A nanobody against a type I restriction enzyme R protein domain

The target is a type I restriction enzyme R protein N-terminal domain-containing protein from a candidate division WOR-3 bacterium, and the binder is a 114-residue nanobody. All structures and binding changes come from a computational model, with nothing measured. Numbering runs sequentially along each chain.

Target: MAERPYNELIIHDQLIISLKQTIYRYPNEKYPYLKTYTNHPEKEKGIITQNDEFCYPDLIVIDLRNEKVIMVAEVETITTLNEEEAKEWKIFSSLSQHFALFYPKGYEFRIRELCRNIKIDSFLEYSEVEGKFKLEKKRIIF

Starting design: QVQLQESGGGLVQAGGSLRLSCAASGSTSGLLDMGWYRQAPGKQREFVAISVGRIILLAGSVKGRFTISRDNAKNTVYLQMNSLEPEDTAVYYCNVDVNYKEYWGQGTQVTVSA

Folding the sequences together gives this model.
Amino acid sequence: MAERPYNELIIHDQLIISLKQTIYRYPNEKYPYLKTYTNHPEKEKGIITQNDEFCYPDLIVIDLRNEKVIMVAEVETITTLNEEEAKEWKIFSSLSQHFALFYPKGYEFRIRELCRNIKIDSFLEYSEVEGKFKLEKKRIIF
Amino acid sequence: QVQLQESGGGLVQAGGSLRLSCAASGSTSGLLDMGWYRQAPGKQREFVAISVGRIILLAGSVKGRFTISRDNAKNTVYLQMNSLEPEDTAVYYCNVDVNYKEYWGQGTQVTVSA
């Protein structure tokens, strides 16, 4: 686990829970063949990469029909928007057909700096309003 | 309807090995994923490993010690458990998905003595 201040750890874990309950709630009636796995707070579900390295994205969606990882998502907080974490994003981008990066509102310039040479399929800016998360999909031009 | 037959549990000394098996029978056309969870006394059930075809998910706490594999011809999943520690003591449950429905085994006890 990256070393986050306690308040950032709470935000990180709560957002992952919210994502699994909302936009990545799989299986569901429309998509019974998708399955969502998460890595928080006490459970680790690592994927073995093609180099036999073990990594654990915050959220993984697998399509059971074709046995492929179709989505990987990572939630970052203020403290984890750095070059060391960006190395992991490159690995996660290669694991799936679609990599989504969630980052806190106000940090788009930092995201541009960190992701210049990394393929990110979706950028999602989050903020917390009245105890609920608000998400905005962003187009980030490089 | 799907039945799961778990086997291979038992008592073993620390440092030892066990191999768990779970064979799925009945209406197993469309068997998709197979895996293992465990529950220690007084704790919540926790993920151990799952196989979705060639995709393997494995708990970090058992990395390097446990290996999951499947024999698709026999609809059987295996958990090879090496270098066992007392904290691995738990009831191990087989978990499978067939035609997008989840099934659980009754569990097999693994006890690791110091």

The binder's CDR2 lies against the target's strands. Binder V52 and I55 meet target I62 and E67, binder L57 rests on target Y37 and I47, and binder L58 pairs its backbone with target G46. Binder D33 in CDR1 and D97 in CDR3 both form salt bridges with target K35, while binder L32 and Y100 reach the target's loops.

Here is how the L58S variant fares: it is predicted to bind far worse than the start. Besides its backbone hydrogen bond, the leucine packs against target F54, and with serine the model finds no reliable placement. Serine retains the backbone groups, so lost hydrophobic contact is the likely cause.

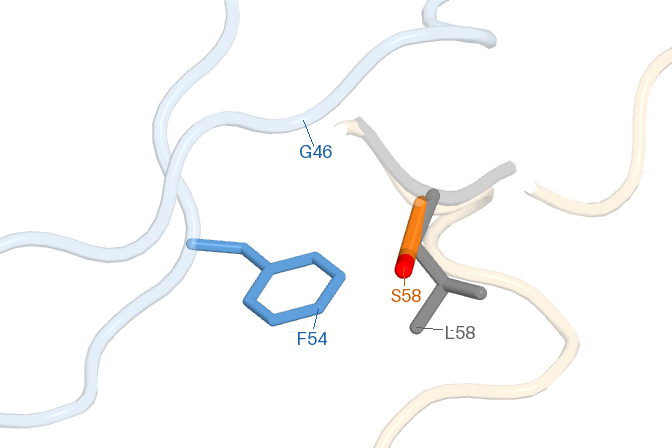
L58S near target G46 and F54, with the old side chain gray, the new one orange and target residues blue. Throughout, dashed lines are the polar contacts of just the one model drawn; only those that persist from model to model count as bonds in the text.

For L57I, predicted affinity is sharply down. The leucine sits on target Y37 and I47, whereas the variant cannot be placed with confidence. Isoleucine is equally large but branches nearer the backbone, suggesting that shape matters here.

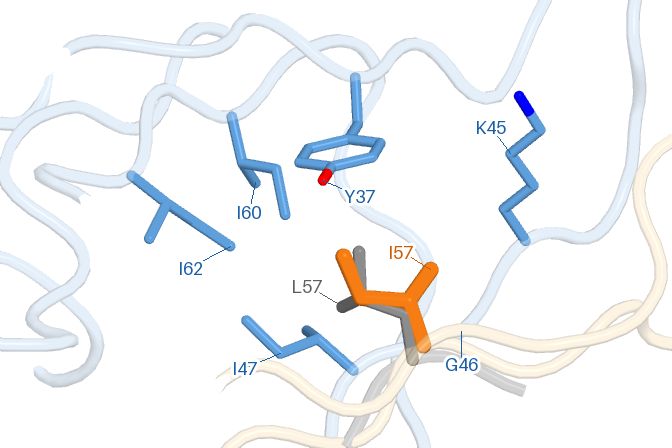
L57I with target Y37, I47, I60 and I62.

The L58Y substitution greatly reduces predicted affinity. The leucine's contact with target F54 gives way to an uncertain binding mode. With serine also failing, this site seems to suit a medium-sized nonpolar side chain.

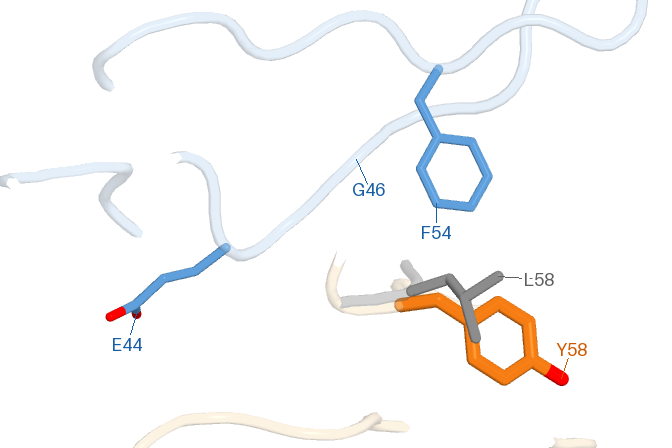
L58Y with target E44, G46 and F54.

Checked in silico, I55E looks like a large downgrade. The isoleucine lies against target I62, E67 and K68, and no dependable pose emerges with glutamate. Burying a negative charge near target E67 probably costs more than target K68 could repay.

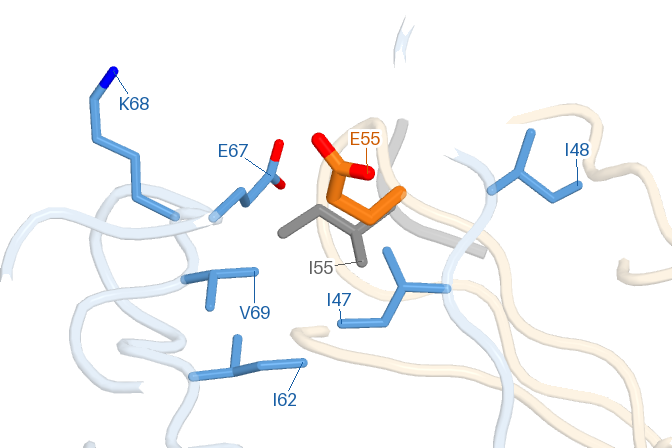
I55E laid onto the earlier pose, near target I62, E67, K68 and V69.

Variant V52L, modelled against the target, shows a large loss in affinity. The valine touches target I62, L64 and E67, while leucine leaves the binder's position unresolved. The longer side chain may simply lack room.

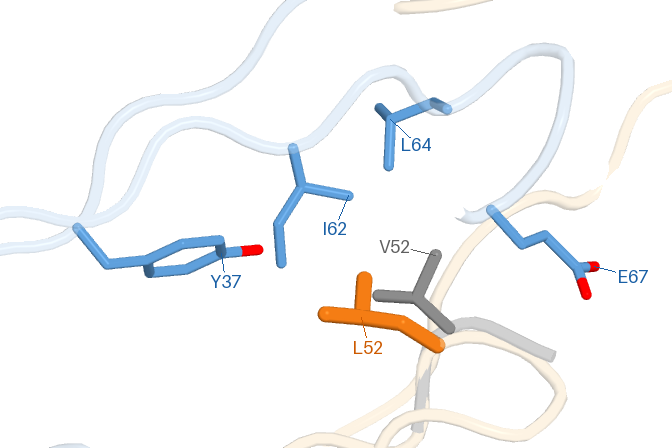
V52L with target Y37, I62, L64 and E67.

As for the V52A variant, it is predicted to bind far better and becomes the best design so far. Alanine keeps only the contact with target I62, but binder L32 now reaches target P27, and binder R54 gains packing and a salt bridge with target E67. Less bulk here may let the surrounding loops settle closer.

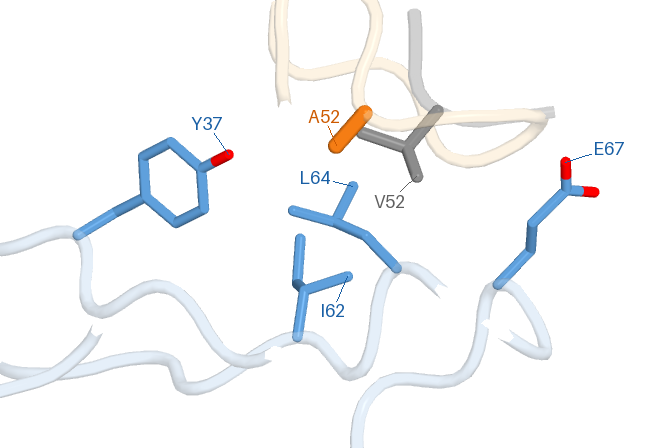
V52A with target Y37, I62, L64 and E67.

With L32K added to V52A, computed affinity is far down. This CDR1 position keeps target L64 but loses target P27, and binder A52 comes away from target I62. A charged side chain seems poorly matched to these nonpolar loop residues.

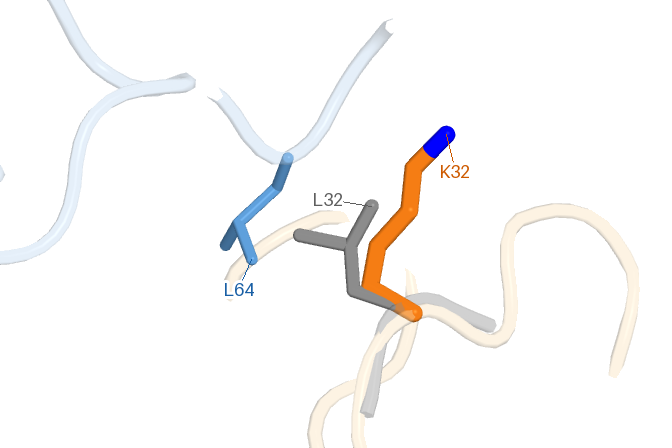
L32K near target L64, with the old binder laid onto the new pose.

The D33F substitution strongly reduces expected affinity. The aspartate forms a salt bridge with target K35 and a hydrogen bond to target Y37. Phenylalanine can supply neither, which may be why the model settles on no convincing complex.

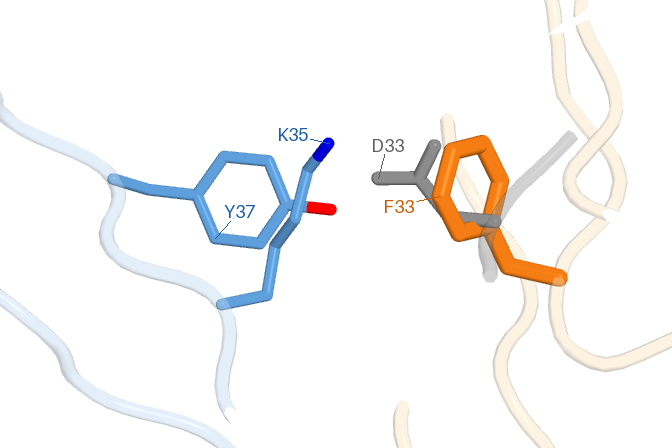
D33F with target K35 and Y37.

Checked computationally, Y100F looks like an upgrade, making V52A/Y100F the best design so far. Either ring lies along target P27, N28, E29 and P32, but the hydrogen bond to the target N28 backbone disappears. The contacts do not explain the gain, though the hydroxyl may cost more to remove from water than its bond returns.

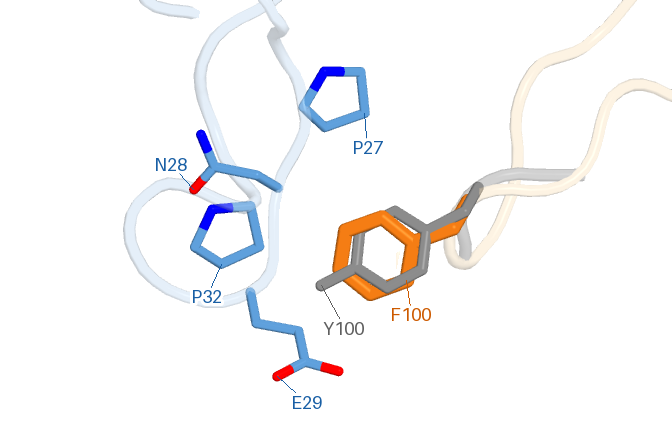
Y100F with target P27, N28, E29 and P32.

Variant D33L shows a large loss in modelled affinity. Leucine gives up target K35 and Y37 and touches target L64 instead. The pose shifts, pulling binder L32 off target P27 and Y33, and binder framework residue F47 off target E44. The aspartate's polar bonds appear to hold the binder in register.

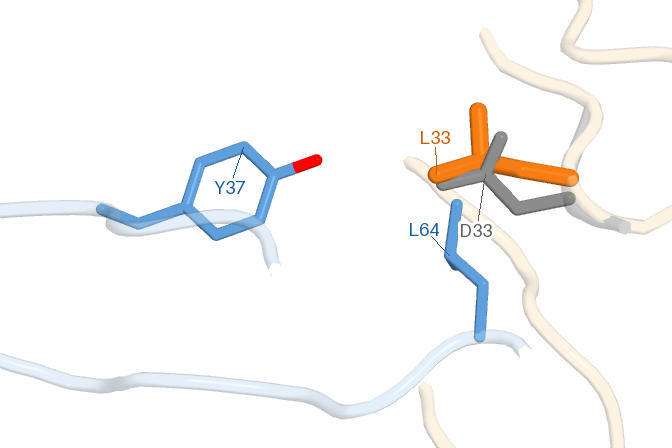
D33L near target Y37 and L64, with the old binder laid onto the new pose.

The L32K change returns, now on V52A/Y100F, and it is again predicted to bind far worse. Of the leucine's target partners, P27, Y33 and L64, lysine retains only the last. Binder D33 also stops packing against target Y37, so the apparent mismatch again reaches other positions.

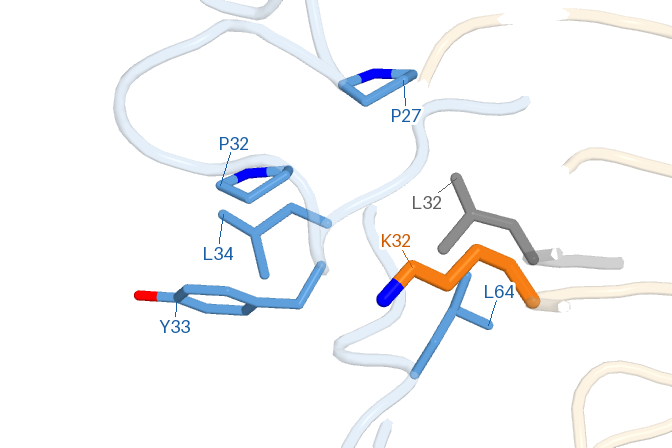
L32K with target P27, P32, Y33, L34 and L64.

For A52V, predicted affinity is steeply down. Restoring valine keeps target I62 and L64 and adds target Y37, but binder D33 loses its own packing against that tyrosine. The extra contact may reflect crowding, consistent with the earlier leucine result at this position.

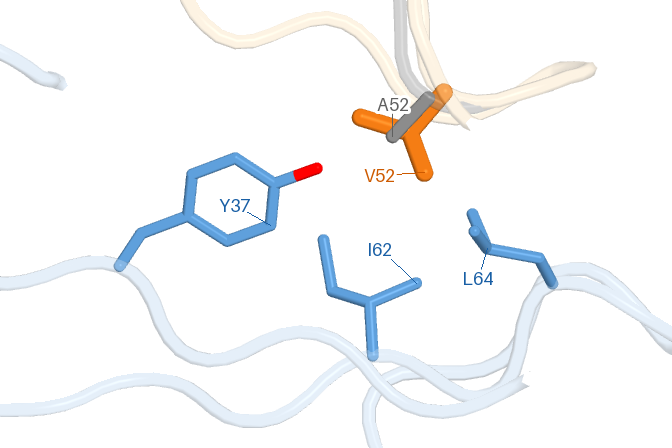
A52V with target Y37, I62 and L64.

The R54K substitution enhances predicted affinity and joins the best design so far. In CDR2, lysine preserves the backbone hydrogen bond and packing with target E67, while the salt bridge is lost. That bridge therefore seems dispensable, but the contacts offer no clear reason for the improvement.

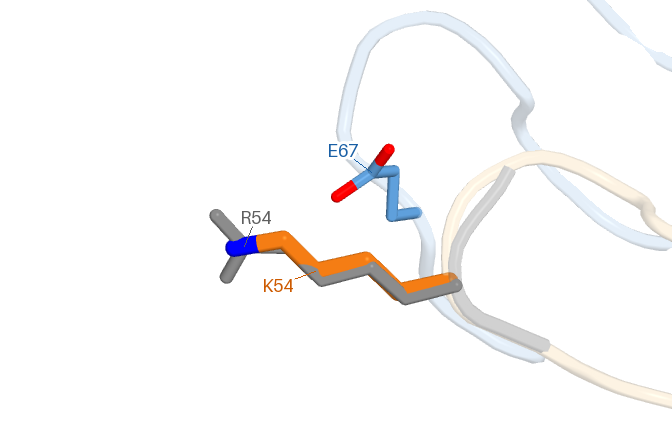
R54K with target E67.

Checked in silico, D97N looks like a major downgrade. The aspartate packs against target K35 and pairs with its charge, whereas asparagine only grazes it. Binder A52 also loses target L64, and binder I55 loses target V69. The two side chains are similar in size, which points to charge as the important feature.

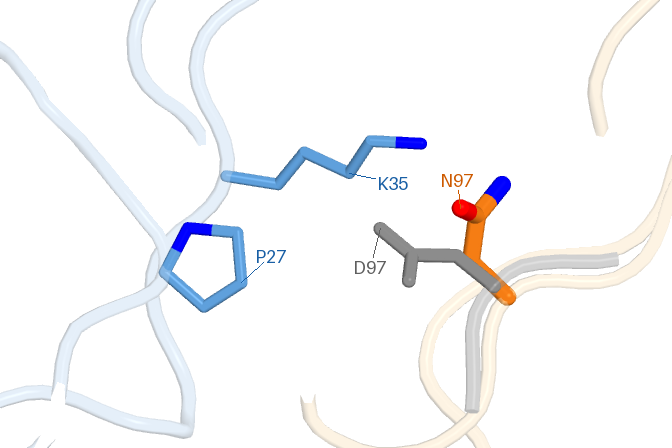
D97N with target P27 and K35.

Variant D33W, evaluated against the target, gives a large computed loss in affinity. The aspartate's bonds to target K35 and Y37 are replaced by no trustworthy arrangement. As with phenylalanine and leucine, the likely problem is a bulkier side chain lacking the carboxylate.

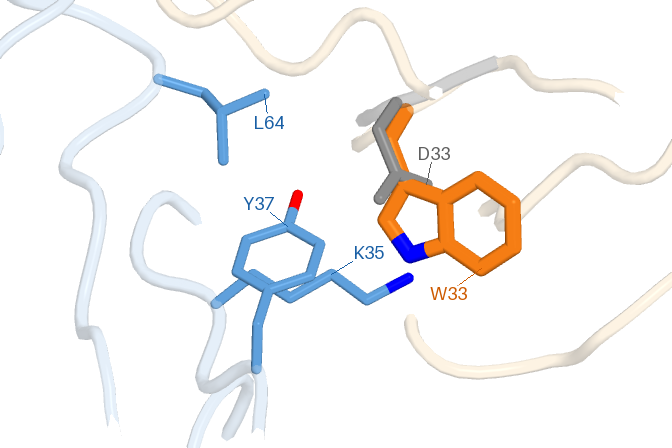
D33W laid onto the earlier pose, near target K35, Y37 and L64.

The best design overall is V52A/R54K/Y100F. It has a confidently modelled interface and is predicted to bind far better than the start.

Final design: QVQLQESGGGLVQAGGSLRLSCAASGSTSGLLDMGWYRQAPGKQREFVAISAGKIILLAGSVKGRFTISRDNAKNTVYLQMNSLEPEDTAVYYCNVDVNFKEYWGQGTQVTVSA

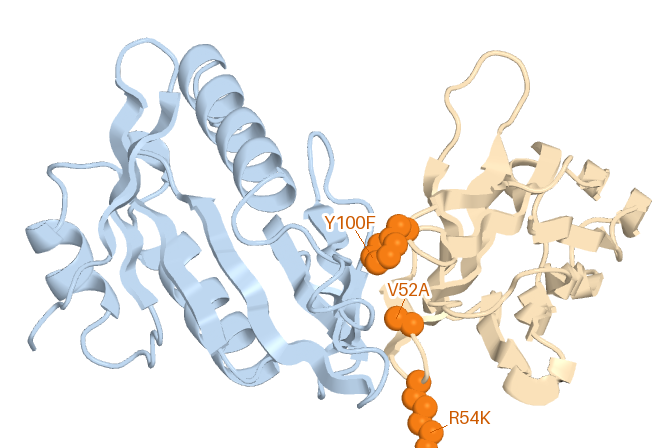
The final complex, with the target pale blue, the binder pale orange and the side chains changed by V52A/R54K/Y100F as orange spheres.

The predictions favor a binder that holds target K35 with aspartates at 33 and 97, the first also hydrogen bonding to target Y37. Around them, they favor well-fitted nonpolar side chains: binder L32 on target P27, Y33 and L64, binder I55 on target I62 and V69, binder L57 on target Y37 and I47, and binder L58 on target F54, its backbone paired with target G46. They prefer a small alanine at binder 52, lysine over arginine at binder 54, and phenylalanine over tyrosine at binder 100.

In the binder, the predictions argue against removing either negative charge, adding charge at 32 or 55, enlarging 52, moving the branch at 57, or placing a small polar or large aromatic residue at 58.